The target is a bacterial anti-sigma factor antagonist: MSTQPKRRGLEVEDHGEITVVNFIDKKILDEQSIQKIGEDLFSLVDELGRKKILINFSNVEYLSSAALGKFITLNKKVNASGGKLVMCNINDDIFEVFEITKLNKLFNILKDEQTGLQAF

The starting design is a helical minibinder of 92 residues: RRRRRRRRREEEEEEEAEARLIRLLRLGQPAAAALVIFRQLKDLGSDLDDEELIEAAVEIALNVFRRYFPDASPRRIERFRSDARELLRALV

Predicted structure:
């Protein structure tokens, strides 16, 4: 577990082969923050070659529609590299958006971090 | 009998889908509404390419949005188009 931030907007730690991503900000709303988070997420695949990525939304209270595109793109990158992306701890309001849009069918969404770590 | 059962199911699904679109719009998620419409168009088996489907979905979602928010500013409408296009292009 790293004691220093490796990504602005994100905290990244390893659990064996699994890369666990946590968000520092509770609200992912503004264009600059969304762009930076996207770049940091994509670098995990493109630069660091991470194949097993668990995204923990426990700190995220609000997620704009524009941010959804970044997660769709990340999912494509991870799958194309032969990896697996899992999401966990999505609150009820955000999960409803996933259900309505059927993004819950695209992503592997699990209840919590423990269950998410077991999905690899 | 079979025709009535299928029509009733289709009406219930359409009403539920419309309610979900309205809910997304009320939640301030207009780009997500366009995604719902895009998926519906893809399910119909259209011959349109992805870019054509994206533009169709955005315009349909915008028409629904304008009916429920008739006083939306031009800036809000343009933000709607931009966000919806960006989201759908990531999907394809």
């Amino acid at each position: 577990m790293s004691t220093q931030p490796k990504r602005r907007g994100l905290e990244v730690e390893d659990h064996g082969e699994i890369t666990v991503v946590n968000f520092i900000d509770k609200k992912i709303l503004d264009e600059q923050s969304i762009q930076k988070i996207g770049e940091d997420l994509f670098s995990l695949v493109d630069e660091l070659g991470r194949k097993k990525i668990l995204i923990n939304f426990s700190n995220v209270e609000y997620l704009s529609s524009a941010a959804l595109g970044k997660f769709i793109t990340l999912n494509k990158k991870v799958n194309a590299s032969g990896g697996k992306l899992v999401m966990c701890n999505i609150n009820d309001d955000i999960f409803e958006v996933f259900e309505i849009t059927k993004l819950n069918k695209l992503f592997n969404i699990l209840k919590d971090e423990q269950t998410g770590l077991q999905a690899f | 009998r079979r025709r009535r059962r299928r029509r009733r199911r289709e009406e219930e699904e359409e009403e539920e889908a419309e309610a979900r679109l309205i809910r997304l719009l009320r939640l301030g998620q207009p780009a997500a509404a366009a995604l719902v419409i895009f998926r519906q168009l893809k399910d119909l088996g259209s011959d349109l390419d992805d870019e054509e489907l994206i533009e169709a979905a955005v315009e349909i979602a915008l028409n629904v949005f304008r009916r429920y928010f008739p006083d939306a500013s031009p800036r809000r409408i343009e933000r709607f188009r931009s966000d919806a296009r960006e989201l759908l292009r990531a999907l394809v």

The site combines a largely nonpolar surface, formed by target L68, I72, V97, I100, T101 and L103, with a loop around target L63 whose backbone is available for hydrogen bonds. Target E96, K70 and K76 add charges nearby.

All structures here are computed, and each change in binding reflects how a model rates the predicted interface, with nothing measured. Each variant makes one or more swaps in the template, the best design so far. Residues belong to the binder unless marked as the target's.

Q: Which direction does predicted binding move with L87P?

A: Downward. In the template, L87 in helix 4 rests against target L68. The variant cannot be placed reliably, so its contacts are unknown. Proline shortens the nonpolar reach and tends to disrupt helices, and either effect could be responsible.

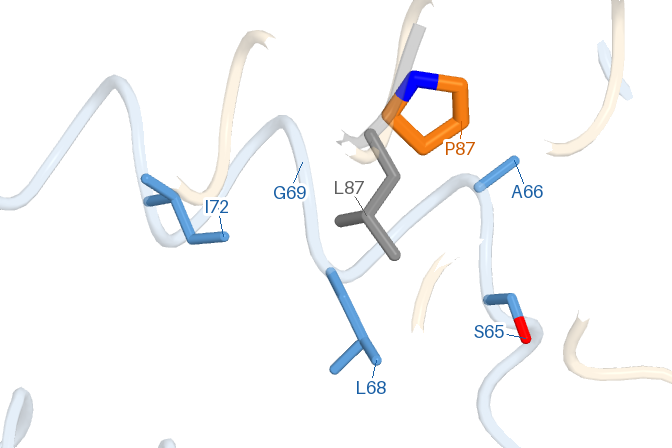
L87P is overlaid on the template's pose near target L68, G69 and I72, with the old side chain gray, the new one orange and target residues blue. In every panel, a dashed line is a polar contact in that particular model; the discussion ignores those that don't recur across predictions.

Q: True or false: L24F/A32H would cost the binder some of its predicted binding.

A: True, and the loss is large. L24 in helix 1 lies against target V97 and I100, while A32 in helix 2 grazes target S65 and T101. The model finds no dependable arrangement for the variant. The larger rings may crowd the interface, but their effects cannot be separated.

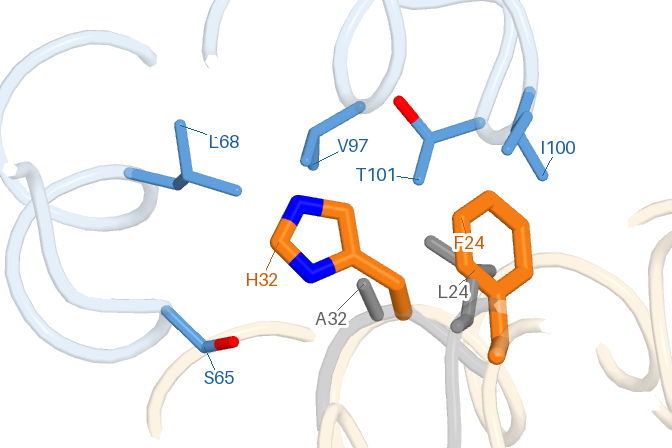
L24F/A32H is superimposed on the template's pose beside target S65, V97, I100 and T101.

Q: Does L24Y leave predicted binding better or worse than the template's?

A: Worse. Tyrosine puts a broad ring and a polar hydroxyl where leucine meets target V97 and I100, and the binder's placement becomes uncertain. This nonpolar patch seems to suit a smaller, aliphatic side chain.

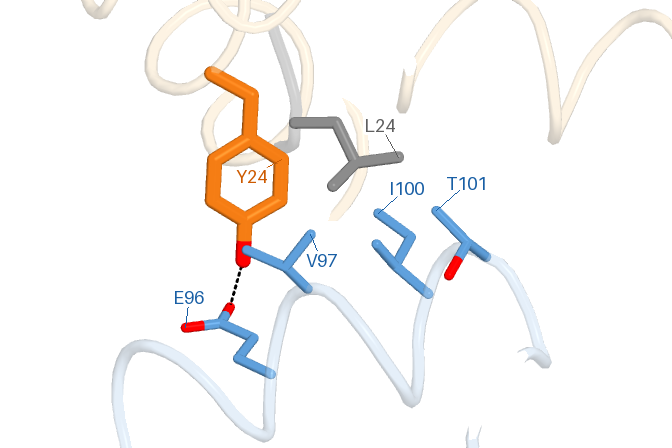
L24Y is shown with target E96, V97, I100 and T101.

Q: Which way does modelled binding go with L87Q?

A: Downward. Glutamine is comfortable in a helix, yet it too leaves the complex poorly defined. That suggests helix 4 needs more than an intact backbone here: a polar amide is probably a poor substitute for leucine against target L68.

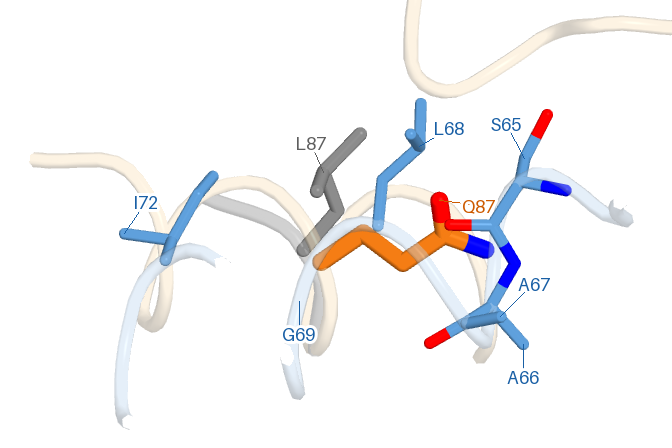
L87Q is laid onto the template's pose near target S65, L68 and I72.

Q: True or false: L91Y is expected to weaken binding.

A: False; predicted binding improves. L91, at the end of helix 4, hydrogen-bonds through its backbone to target K76. Tyrosine keeps that bond and also settles against target I72 and L103. Covering this nonpolar surface plausibly outweighs the loss of a hydrogen bond elsewhere, between R39 and the backbone of target T101. L91Y joins the template.

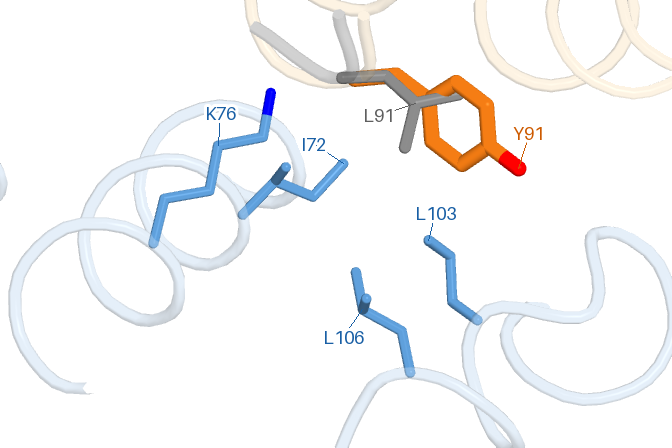
L91Y appears among target I72, K76, L103 and L106.

Q: Tell me whether R79Q/L87H makes computed binding better or worse.

A: Much worse. Both positions are in helix 4, where R79 only brushes target E31 and L87 sits against target L68. No trustworthy pose emerges. The earlier swaps at 87 make histidine the likelier cause, although R79Q may contribute.

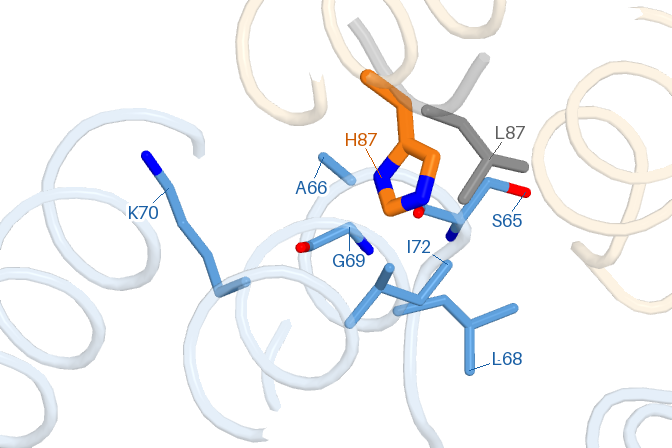
L87H is overlaid on the template's pose beside target L68, G69 and I72.

Q: In which direction does Q29R/L35H take predicted binding?

A: Sharply downward. Q29, in the loop after helix 1, hydrogen-bonds to target L63 and S65 and touches target V97. L35 in helix 2 lies against target T101 and L103. Arginine may fit the loop poorly, and histidine may be too polar for its patch, but the variant's geometry is uncertain and neither swap is tested alone.

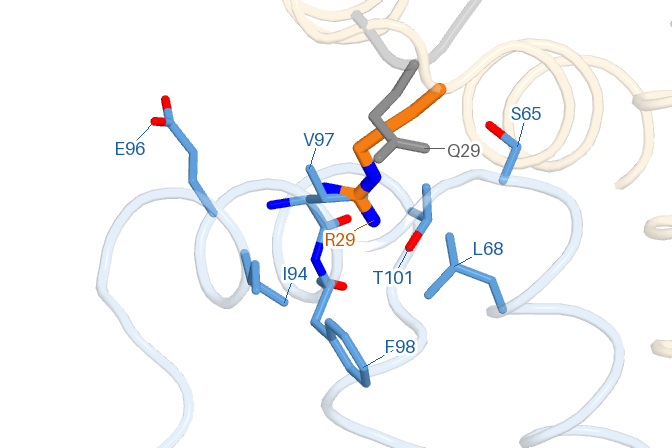
Q29R is superimposed on the template's pose near target S65, V97 and T101.

Q: True or false: L27T would give up some modelled binding.

A: True, the model shows a loss. L27 in helix 1 lightly touches target Y62, D93, E96 and V97. T27 makes a backbone hydrogen bond to target Y62, and new contacts form elsewhere with target S65 and A66. However, R23 loses its packing against target E96, and Y91 its bond to target K76. The trade appears unfavorable, and leucine stays.

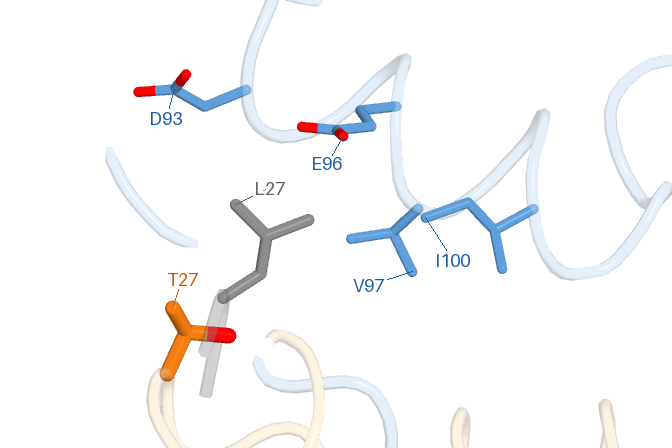
L27T is shown with target D93, E96, V97 and I100.

Q: Is the binder predicted to bind better or worse with R39Q?

A: Better. In the template, R39 in helix 2 leans against target K102. Glutamine exchanges that contact for a hydrogen bond to the backbone of target T101, restoring a link lost with L91Y. A neutral amide may also be more welcome than a positive charge beside the target's lysine. R39Q is carried forward.

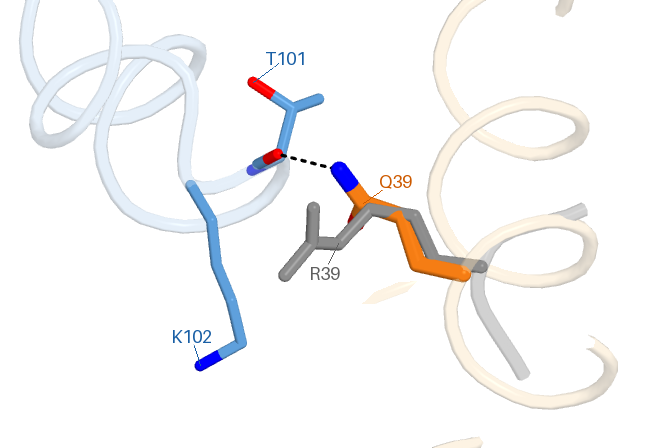
R39Q appears beside target T101 and K102.

Q: Which direction does computed binding move with E12A/Q40A?

A: Upward. Neither position 12 in helix 1 nor position 40 in helix 2 has a lasting contact with the target, before or after, so contacts do not explain the gain. Alanine favors helices and might steady the fold. Both swaps enter the template, with their separate contributions unknown.

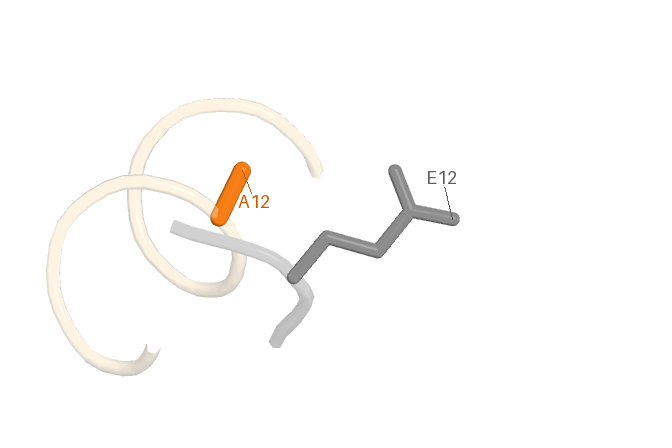
E12A is shown with no target residue near enough to draw.

Q: True or false: R20K/Q29N would reduce predicted binding.

A: False; the prediction is a gain. K20 in helix 1 rests against target I100 just as arginine does. N29 keeps the hydrogen bond to the backbone of target L63 and the contact with target V97, while bonding to the backbone of target S65 and fitting against target S64. The shorter amide may match this loop more closely, though the pair shares the credit. Both swaps are kept.

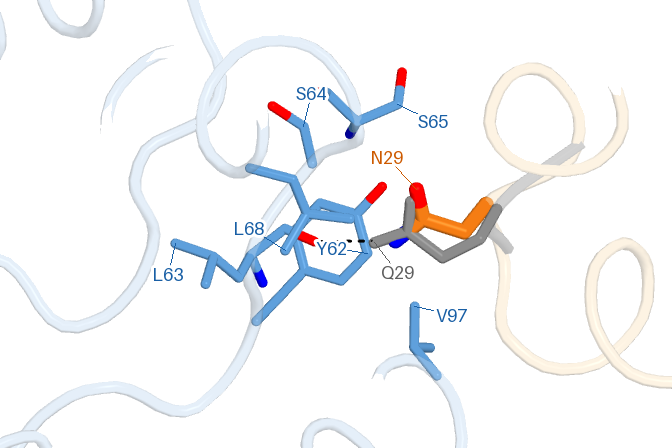
Q29N is shown with target L63, S64, S65 and V97.

Q: Tell me whether A31P leaves modelled binding better or worse than the template's.

A: Neither; it looks about equal. Proline in helix 2 turns a glancing touch on target S65 into a firmer contact, and R79 meets target E31, but N29 loses its contact with target V97. These shifts may cancel, and the template keeps alanine.

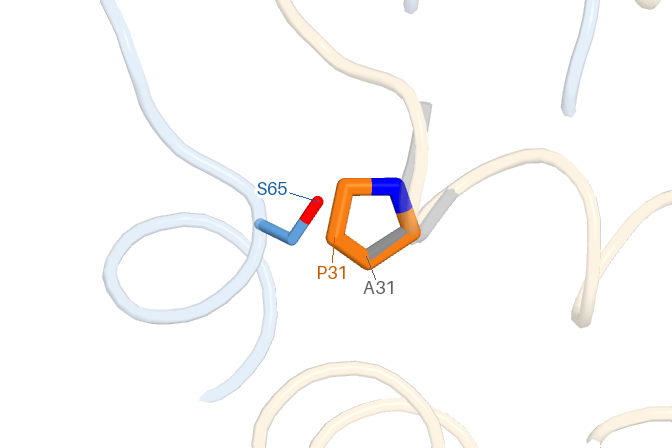
A31P appears next to target S65.

Q: Where does predicted binding go with A31P/Q39N?

A: Nowhere; it stays roughly flat. P31 again meets target S65, and the shorter N39 still reaches the backbone of target T101. N29 loses packing against target S64 and V97, and E86 loses its salt bridge to target K70, at no evident net cost. Neither swap is adopted.

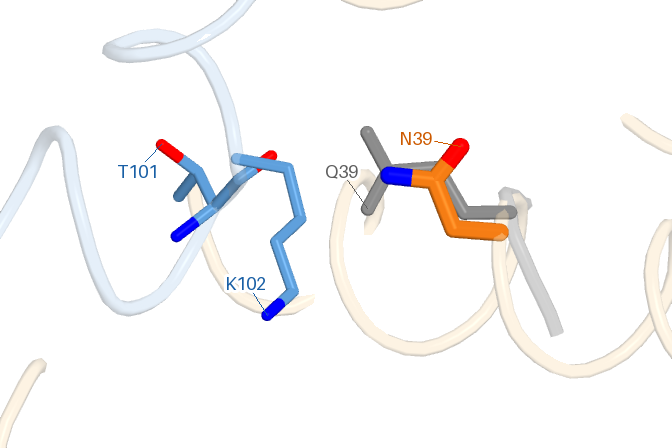
Q39N is shown beside target T101 and K102.

Q: True or false: Q39N/D83G would cost the binder some computed binding.

A: True, a great deal. This time N39 only skims target T101, without glutamine's hydrogen bond. G83 gives up aspartate's light touch on target S65 and A66, while L24 gains contact with target T101. Since Q39N is tolerated alongside A31P, glycine loosening helix 4 is a reasonable suspicion, but D83G is not tested alone.

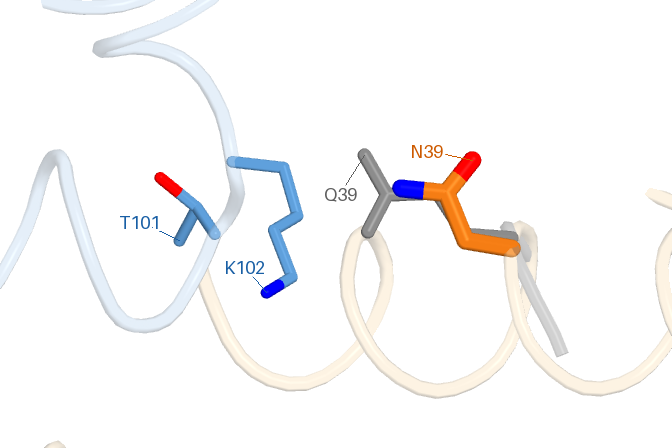
The Q39N swap of this pair appears with target T101 and K102.

Q: Does R79Y make expected binding better or worse?

A: Worse. R79 sits at the rim, in faint contact with target L29 and E31, whereas tyrosine finds no consistent partner. L24 gains contact with target T101, but N29 loses its fit against target S64. Removing a positive charge near the target's glutamate may also matter.

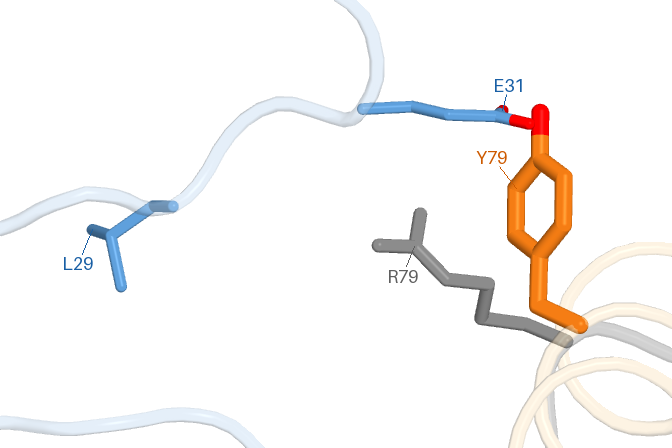
R79Y is shown near target L29 and E31.

Q: Which way does predicted binding move when L87Q is made in the current template?

A: Steeply downward. Leucine still lies against target L68, and with glutamine the model again cannot settle on a placement. The improvements elsewhere apparently do not make up for losing this nonpolar contact.

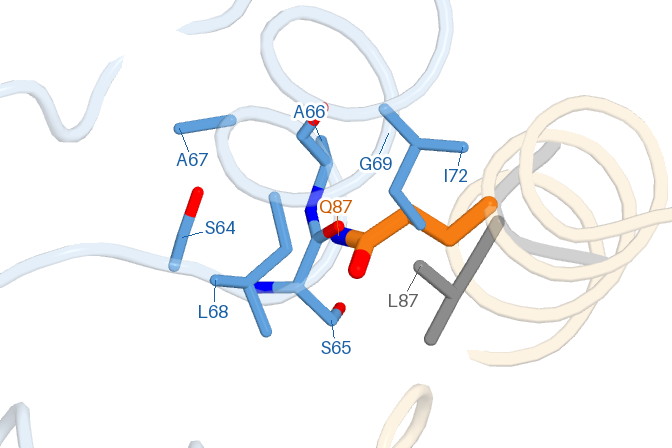
L87Q is laid onto the current template's pose near target S65, L68 and I72.

Q: True or false: R81I would lower modelled binding.

A: False; it holds about level. Although position 81 is in helix 4, neither arginine nor isoleucine there engages the target consistently, which probably explains why such different chemistry matters so little. The template keeps R81.

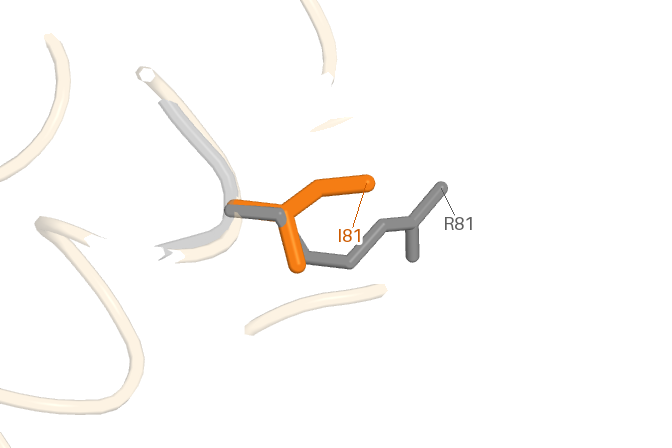
R81I is shown with no target residue within drawing range.

Q: Tell me whether A56I leaves predicted binding better or worse.

A: Worse. Position 56 in helix 3 has no stable target contact with either side chain, yet N29 loses its packing against target S64. The bulkier isoleucine might shift the binder's own helices, but the contacts offer no direct explanation.

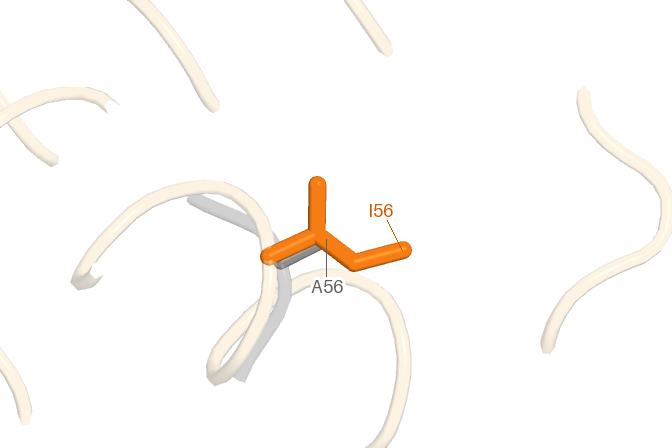
A56I appears with no target residue close enough to include.

Q: Which direction does computed binding take with L87I?

A: Downward. Isoleucine keeps the contact with target L68 and adds target S65, while D83 meets target A66. However, Y91 loses its packing against target I72, as does N29 against target S64. Branching closer to the backbone may alter how the binder sits, suggesting that shape matters here as well as hydrophobicity. Leucine stays.

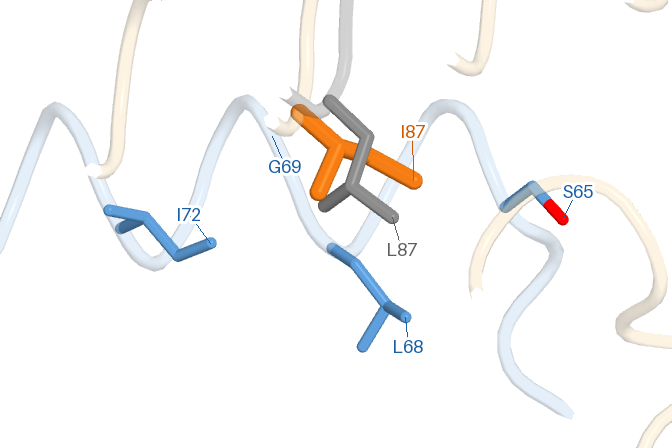
L87I is shown with target S65, L68, G69 and I72.

The best design overall carries E12A/R20K/Q29N/R39Q/Q40A/L91Y and is predicted to bind far better than the starting design: RRRRRRRRREEAEEEEAEAKLIRLLRLGNPAAAALVIFQALKDLGSDLDDEELIEAAVEIALNVFRRYFPDASPRRIERFRSDARELLRAYV

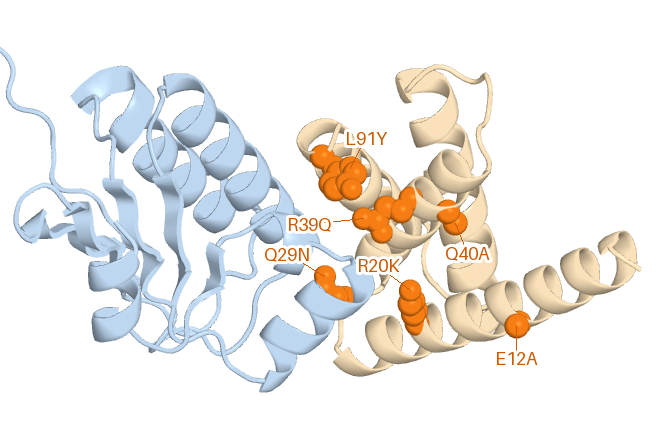
The whole final complex shows the target in pale blue and the binder in pale orange, with side chains that differ from the start as orange spheres.

For this target, the predictions favor a closely fitted nonpolar center. L24 covers target V97 and I100, with L27 alongside, while L35 and V36 meet the patch around target T101. At 87, leucine against target L68 outperforms every replacement tried, even isoleucine. An aromatic ring helps at 91, where tyrosine reaches target I72 and L103.

Around that center, the predictions favor neutral amides that bond to the target's backbone: N29 for target L63 and S65, and Q39 for target T101. The best design also has K20 against target I100, salt bridges from R23 to target E96 and from E86 to target K70, and backbone hydrogen bonds from its C-terminal end to target K76.

The predictions argue against aromatic rings at 24, proline or polar residues at 87, threonine at 27, tyrosine at 79 and isoleucine at 56. Arginine at 29, histidine at 32 or 35 and glycine at 83 also look best avoided, though that evidence comes only from paired swaps.